# An antibody interface on a fungal TUDOR domain protein

The target is a hypervirulence associated TUDOR domain-containing protein from Onygenales. Its site combines several strands, a proline-rich stretch near the N-terminus and a loop containing two consecutive glycines.

Target sequence: MPRRRPQTPTPPDLPDPPSGSEKKENYVAGDKVYFVLQGGIEWRTGSISNKTSSTLMAVVIDDETEAEENIRTEYIRLRKP

Starting antibody Fv: VH: QVQLQESGPGLVKPSETLSLTCTVSGFSLKNLEIHWVRQAPGKGLEWLGVISSRGNEVYNTPFTSRLTISVDTSKNQFSLKLSSVTAADTAVYYCARRELTAFLHWGQGTLVTVSS VL: EIVLTQSPDFQSVTPKEKVTITCRASQSVLTFLHWYQQKPDQSPKLLIKHASKLESGIPSRFSGSGSGTDFTLTINSLEAEDAATYYCQQTFDWLRTFGQGTKLEIK

The predicted pose of the binder on its target:
């Protein structure tokens, strides 16, 4: 019997979503959100651009670049005004 | 323009601690993530870990006991300390900023040689 | 850990030839696969992001394709300045990994 024990690191836990944020069933363009980039380690801010699939939303990142990224809805939370 | 620059000593003795600084300029620290990557001479790129400007840090598995990455937001500086070094830690050390998911902005790199 | 395996490790090429470099991931990374060029004594330079998106300022002779586990970087009509080492990188997982590199030299 092989005795090698592979050490696959568990992903780090994401921080809790920001206080007062909430999941939404159907995000719409213009919703202000918190989100986590794929492979990310913390929540960032942005706004919903459109729906790209049943589980992905395009999010415009709040920075000077206005970059868009497809984000899984499980990694999105609505920001309260 | 985002600019990153690594600095630190070029020579470190075995068993001592390697200490590097990455100075960042050209934009707000909000949502900033700084990654550390090294490259041994003639070898490939090795991801070491990441820290956010809020101080959240994650390390590549082999380095969890020896590596500390930290941030001083008042100075726009990110630091790396690697303890108990050996010749295997000789490398060019880079800091890089994630743009979306890819690393668009890299520092110029600093060579650290571990030698008696 | 997601292992990226590049092929070939080394290739000696003639200018104007088409060059193809592959990267295979040990599990799906979707399109979170990026390509870098590194010339001697220089930092890596981003060429292709998200498998196929050419970074601004990169010559159009570079292209990328693939998704999931199999990815390709193509250089159409190689130029002398393209002699460099090329790395793929995945950012699907928090534990970023790079391929081992592919060195291109000019004959």
């Amino acid at each position: 019997m092989p005795r090698r024990r592979p050490q696959t690191p568990t992903p780090p836990d994401l921080p809790d979503p920001p206080s007062g944020s909430e999941k939404k069933e159907n995000y719409v363009a213009g919703d202000k959100v918190y989100f986590v980039l794929q492979g990310g380690i913390e929540w960032r801010t942005g706004s919903i651009s459109n729906k790209t699939s049943s589980t992905l939303m395009a999010v415009v990142i709040d920075d000077e670049t206005e970059a868009e990224e497809n984000i899984r809805t499980e990694y999105i939370r609505l920001r309260k005004p | 323009q985002v600019q990153l620059q690594e600095s630190g000593p070029g020579l470190v003795k075995p068993s001592e601690t390697l200490s590097l600084t990455c100075t960042v300029s050209g934009f707000s620290l909000k949502n900033l993530e700084i990654h550390w990557v090294r490259q041994a001479p003639g070898k490939g790129l090795e991801w070491l870990g990441v820290i956010s400007s809020r101080g959240n840090e994650v390390y590549n598995t082999p380095f969890t006991s020896r590596l500390t990455i930290s941030v001083d937001t008042s100075k726009n500086q990110f630091s790396l300390k690697l303890s108990s070094v050996t010749a295997a830690d000789t490398a060019v050390y880079y800091c890089a900023r994630r743009e979306l998911t890819a690393f668009l902005h890299w520092g110029q790199g600093t060579l650290v040689t571990v030698s008696s | 850990e997601i292992v990226l395996t590049q092929s070939p490790d080394f290739q000696s090429v003639t200018p104007k030839e088409k060059v193809t470099i592959t990267c295979r991931a040990s599990q799906s990374v979707l399109t979170f696969l990026h390509w870098y060029q590194q010339k001697p004594d220089q930092s890596p330079k981003l060429l292709i992001k998200h498998a196929s998106k050419l970074e601004s300022g990169i010559p159009s002779r570079f292209s990328g394709s693939g998704s999931g586990t199999d990815f390709t970087l193509t250089i159409n009509s190689l130029e002398a300045e393209d002699a460099a080492t090329y790395y793929c990188q995945q950012t699907f997982d928090w534990l970023r990994t790079f391929g081992q590199g592919t060195k291109l030299e000019i004959k």

Numbering is sequential along each chain. All structures and binding outcomes here are computed, and none has been measured. Each mutant is made from, and compared with, the best design so far, called the parent.

## The light-chain loops, CDR-H1 and CDR-H2

Light-chain T91H replaces a CDR-L3 threonine that only grazes target Q38 and G39. Interaction with the target is predicted to be favoured, and this mutant becomes the parent. The histidine makes a backbone-to-backbone hydrogen bond with target G39, and the pose shifts, bringing light-chain F32 against target L56 and R72. Since the bond uses main-chain atoms, the side chain probably helps by reseating the loop.

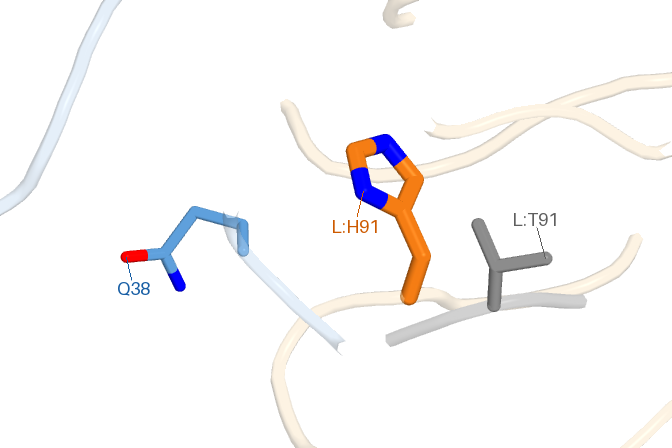
Light-chain T91H beside target Q38, with the old side chain gray, the new one orange and the target blue. Throughout, dashed lines are the polar contacts of just the one model drawn; a bond that most other predictions lack is treated as absent in the text.

Heavy-chain K30A/S52W changes a CDR-H1 lysine with no lasting contact and a CDR-H2 serine that hydrogen-bonds to target E42. The modelled interaction is weaker than the parent's. Tryptophan lies against target P12 and I41, but the bond is gone and the pose moves. Losing the small polar group may be the cost, though the two edits are not separated.

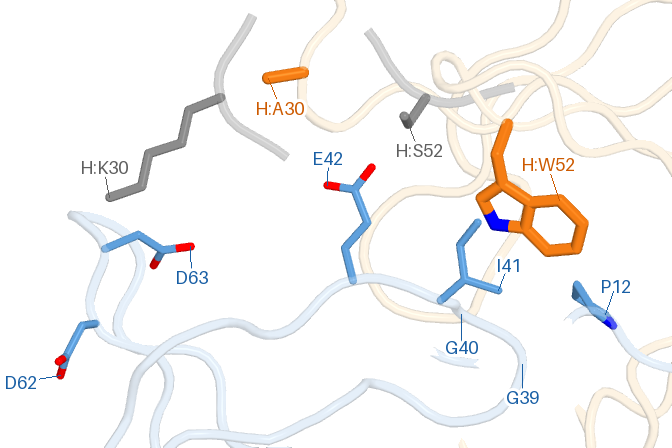
Heavy-chain K30A/S52W with target P12, I41 and E42.

Light-chain L30W enlarges a CDR-L1 leucine that has no steady partner. The interface is expected to become weaker. The indole reaches target T55, L56 and R72, so the contacts do not explain the loss; touching more surface need not mean fitting better.

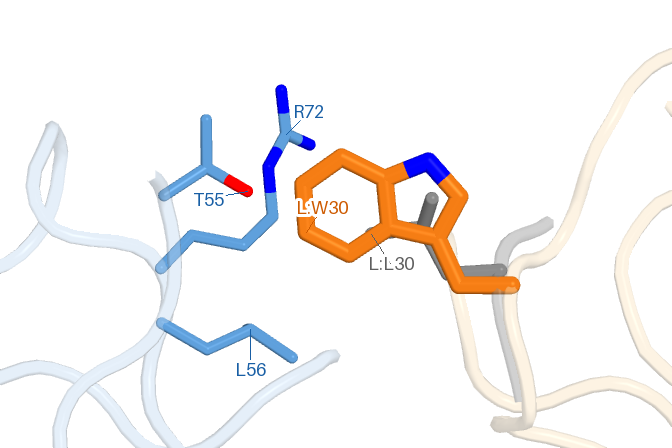
Light-chain L30W with target T55, L56 and R72.

Light-chain F32N replaces the CDR-L1 ring resting on target Q38, L56 and R72. The prediction is that this disfavours complex formation. Asparagine merely brushes Q38, and light-chain F92 loses its contact with target R72. A short amide seems unable to cover the leucine and the long polar side chains as the ring does.

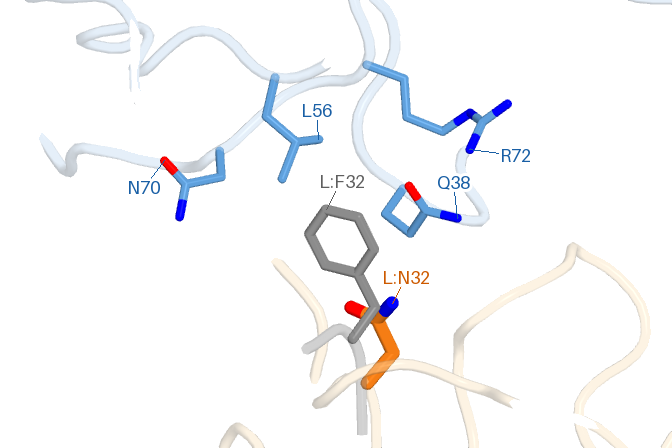
Light-chain F32N with target Q38, L56, N70 and R72.

Heavy-chain N31L/S52M alters an asparagine lying against target R44 and the serine bonded to target E42. Predicted affinity decreases. Leucine finds no stable contact, while methionine touches target I41 and E42 without a hydrogen bond. Both mutants at heavy-chain 52 lose that bond, suggesting the hydroxyl matters, but both also lose the R44 contact.

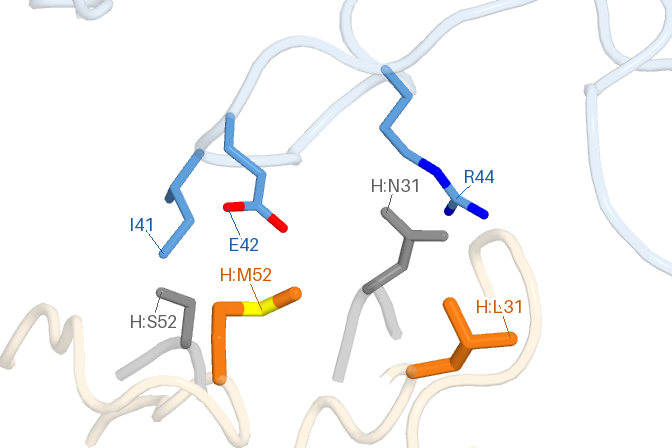
Heavy-chain N31L/S52M with target I41, E42 and R44.

## CDR-H1 beside the glycine loop

Heavy-chain E33L puts a branched hydrocarbon in place of a glutamate that lightly touches target G40 and I41. The binder is predicted to be far less potent at binding. No reliable pose emerges, so there are no new contacts to interpret.

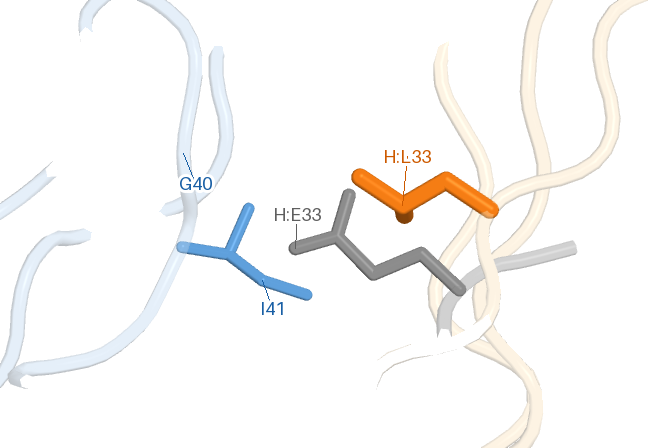
Heavy-chain E33L with target G40 and I41.

Heavy-chain E33W places a large aromatic at the same lightly touching position. Interaction is computed to be strongly disfavoured, again without a trustworthy pose. The glutamate's sparse contacts do not explain such large losses, although its polarity or shape may help seat the target loop.

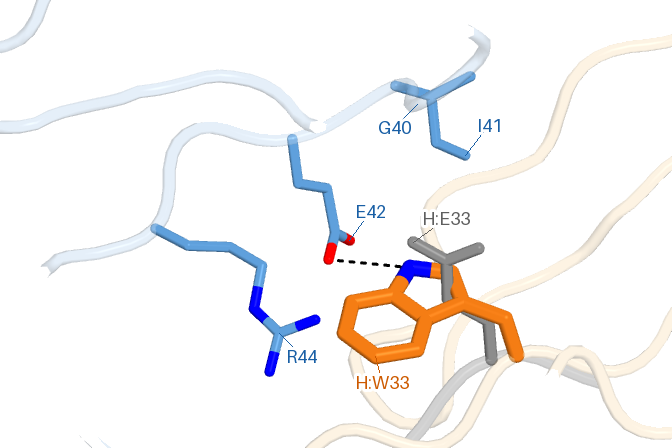
Heavy-chain E33W with target G40, I41, E42 and R44.

## CDR-H2 and the contacts on the strands

Heavy-chain E57K with light-chain T31E changes the charge at two positions, in CDR-H2 and CDR-L1, that lack steady contacts. The modelled interface becomes stronger, and both edits pass into the parent. Lysine only skims target I41, whereas the new glutamate hydrogen-bonds to target N70. The pose shifts, and heavy-chain E33 now bonds to the I41 backbone. These bonds plausibly account for the gain, but neither edit can be credited alone.

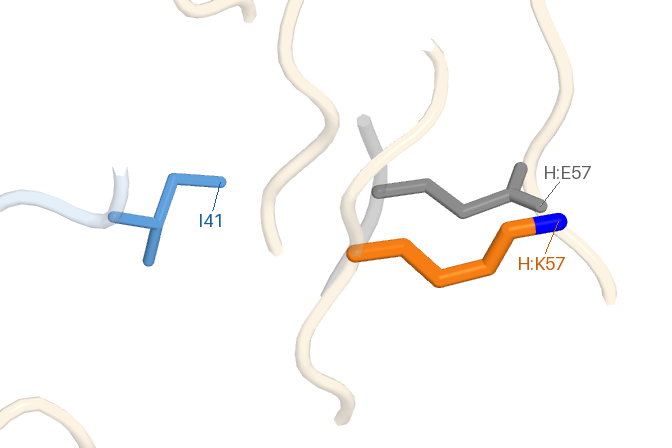
Heavy-chain E57K with target I41.

Heavy-chain N56T replaces a CDR-H2 asparagine that touches target P15 and bonds to the backbone of target I41. Complex formation is predicted to be essentially unaffected, so the parent stays. Threonine bonds to target E42 instead, while heavy-chain E33 loses its bond to I41. The gains and losses appear to cancel.

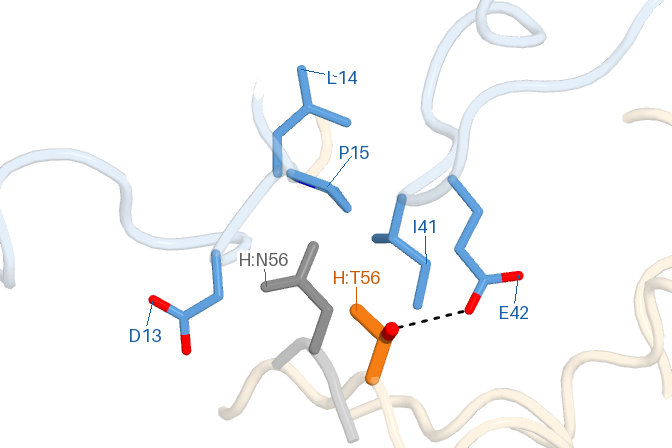
Heavy-chain N56T with target P15, I41 and E42.

Heavy-chain I51M/R54S changes an isoleucine grazing target I41 and an arginine salt-bridged to target E42. Computed affinity roughly matches the parent's, and neither edit is kept. Methionine makes no steady contact, and serine hydrogen-bonds to E42. A neutral donor may serve this carboxylate about as well as a charged one.

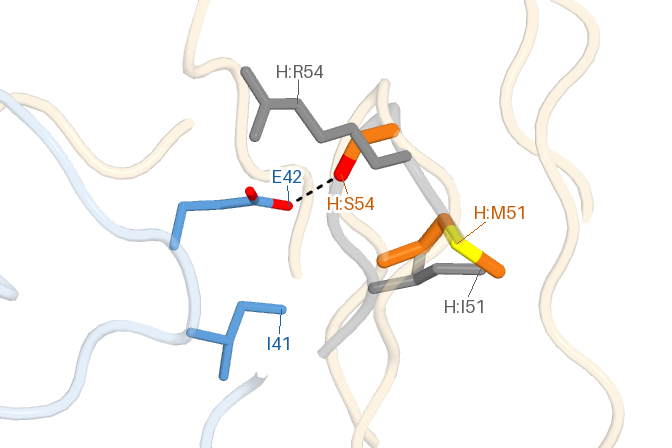
Heavy-chain I51M/R54S with target I41 and E42.

Heavy-chain N56T/L100I again replaces the asparagine beside target P15 and I41, along with a CDR-H3 leucine resting on target A67 and E69. The binder is expected to bind about equally well, leaving the parent unchanged. In a shifted pose, threonine bonds to target E42 and isoleucine meets target L37, I61 and E69. Since N56T alone is also neutral, this patch seems to accept either aliphatic shape.

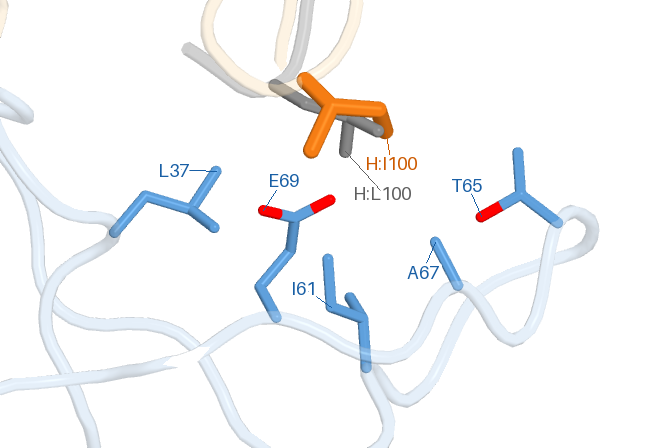
Heavy-chain L100I with target L37, I61, A67 and E69.

## CDR-L3, CDR-H1 and CDR-L1 around the glycine loop

Light-chain R96N shortens a CDR-L3 arginine that lies against target G39 and bonds to its backbone. Interaction is predicted to be favoured, and the edit joins the parent. Asparagine scarcely reaches G39 and no contact is gained, so the contacts offer no explanation. One possibility is that burying a bulky charge costs more than its hydrogen bond returns.

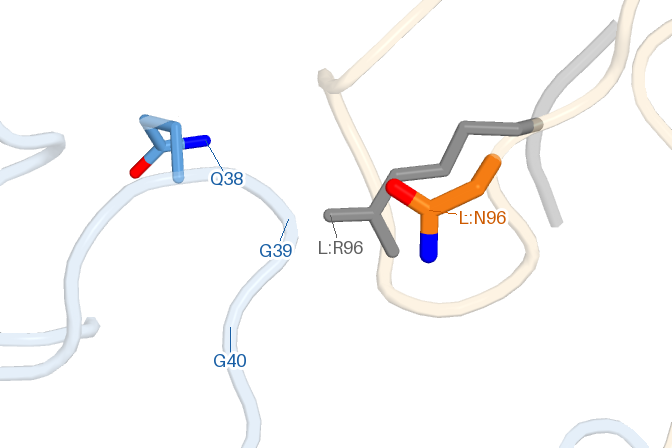
Light-chain R96N with target Q38, G39 and G40.

Heavy-chain E33M is paired with light-chain D93Q. The glutamate sits against target G40 and I41 and bonds to the I41 backbone, while the aspartate just brushes target G39. The modelled interaction is far weaker than the parent's. Methionine touches I41 without the bond, heavy-chain S52 loses its packing, and glutamine remains peripheral. The edits are not separated, but the earlier single mutants point toward the missing glutamate.

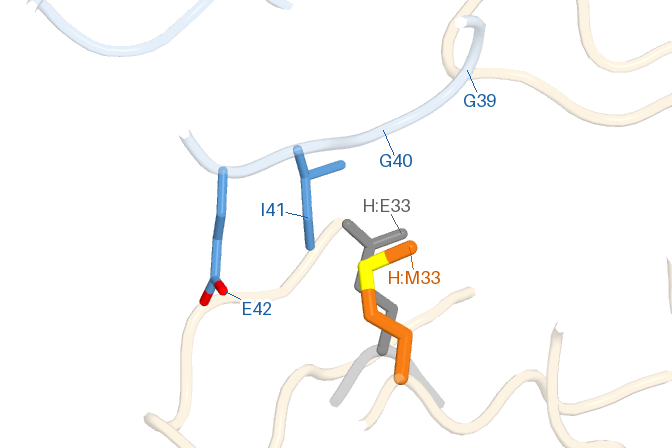
Heavy-chain E33M with target G39, G40, I41 and E42.

Heavy-chain E33F with light-chain F32Q replaces the same backbone-bonded glutamate and the ring that now spans target Q38, L56, N70 and R72. The interface is expected to become much weaker. The new phenylalanine contacts target I41 and E42, and glutamine bonds to Q38 and the N70 backbone. These gains apparently cannot replace the carboxylate and the broad ring contact, and either loss could dominate.

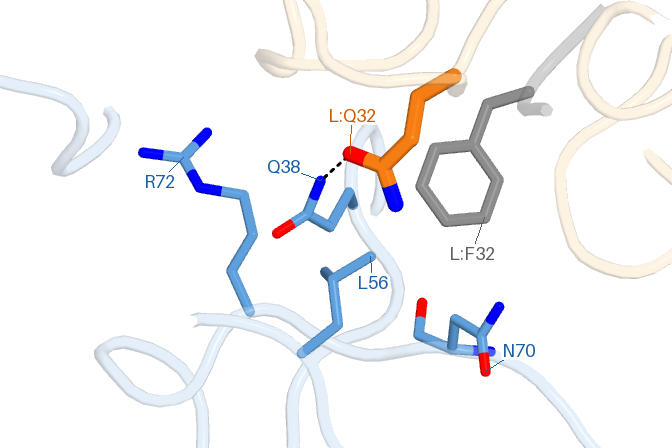
Light-chain F32Q with target Q38, L56, N70 and R72.

Heavy-chain V58I with light-chain F32S enlarges a valine touching target P12 and trims that same ring to a serine. The pair is predicted to disfavour complex formation strongly. Isoleucine adds contact with target I41, but serine hardly reaches target Q38. Light-chain E31 and H91 also lose their bonds to target N70 and G39, respectively, suggesting that the ring helps hold its neighbours in place.

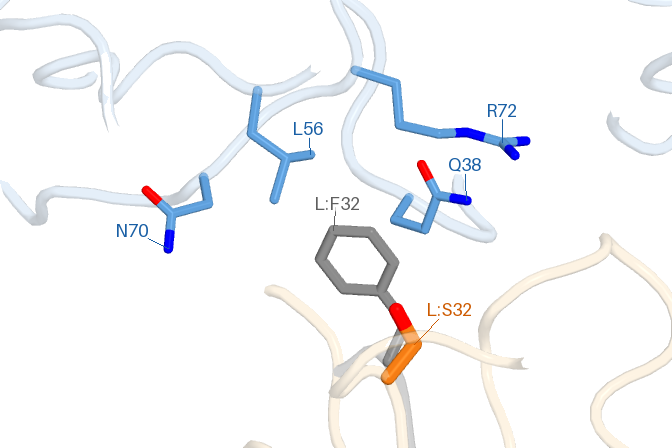
Light-chain F32S with target Q38, L56, N70 and R72.

Light-chain F92I/D93S changes adjacent CDR-L3 residues. The phenylalanine leans on target R72 and bonds through its backbone to target Q38, and the aspartate grazes target G39. Predicted affinity increases, and both edits are kept. Isoleucine preserves both interactions and adds target P9, serine meets target P12, and light-chain W94 trades target P11 for I41. A better fit along the proline-rich stretch is a plausible reason, credited to the pair.

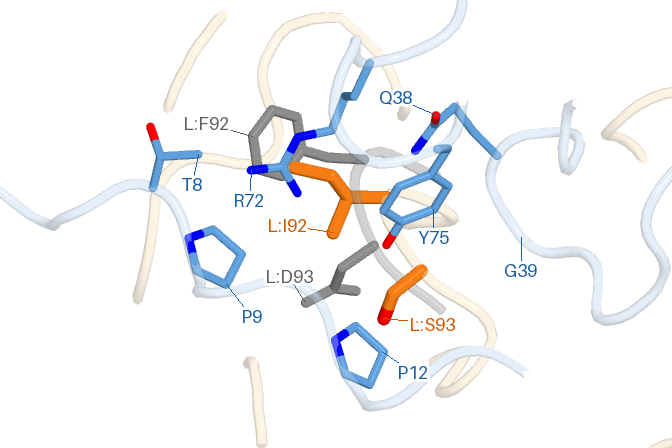
Light-chain F92I/D93S with target P9, P12, Q38 and R72.

## The whole interface

The best design carries heavy-chain E57K and light-chain T31E/T91H/F92I/D93S/R96N. It is predicted to bind far better than the starting antibody, with a confidently modelled interface.

Its sequence: VH: QVQLQESGPGLVKPSETLSLTCTVSGFSLKNLEIHWVRQAPGKGLEWLGVISSRGNKVYNTPFTSRLTISVDTSKNQFSLKLSSVTAADTAVYYCARRELTAFLHWGQGTLVTVSS VL: EIVLTQSPDFQSVTPKEKVTITCRASQSVLEFLHWYQQKPDQSPKLLIKHASKLESGIPSRFSGSGSGTDFTLTINSLEAEDAATYYCQQHISWLNTFGQGTKLEIK

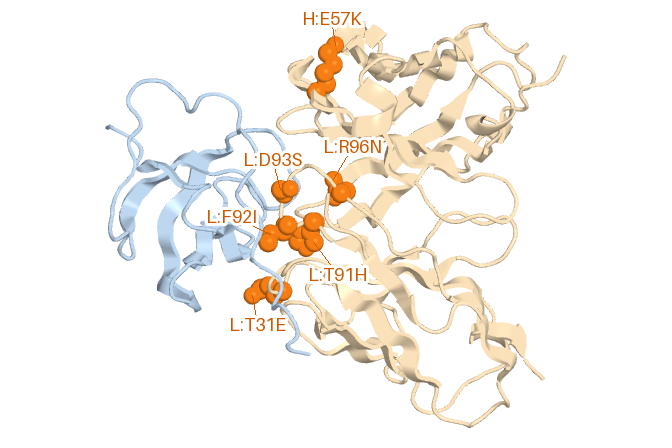
The final complex, with the target pale blue, the binder pale orange and side chains that differ from the start as orange spheres.

The predictions favour a binder that grips the target's Q38 to E42 loop with both chains, largely through hydrogen bonds. On the heavy-chain side, that means glutamate at 33 against the I41 backbone and a small donor, serine, at 52 facing E42. Heavy-chain 54 and 56 tolerate other polar residues, and 100 accepts leucine or isoleucine.

On the light-chain side, they favour histidine at 91, asparagine over arginine at 96, and phenylalanine at 32 spread across target Q38, L56, N70 and R72. Light-chain I92 and S93 together suit the target's prolines, and light-chain E31, tested only alongside heavy-chain K57, supplies a partner for target N70.

The changes to avoid are hydrophobic replacements at heavy-chain 33, smaller polar residues at light-chain 32, tryptophan at light-chain 30 and, less certainly, bulk at heavy-chain 52.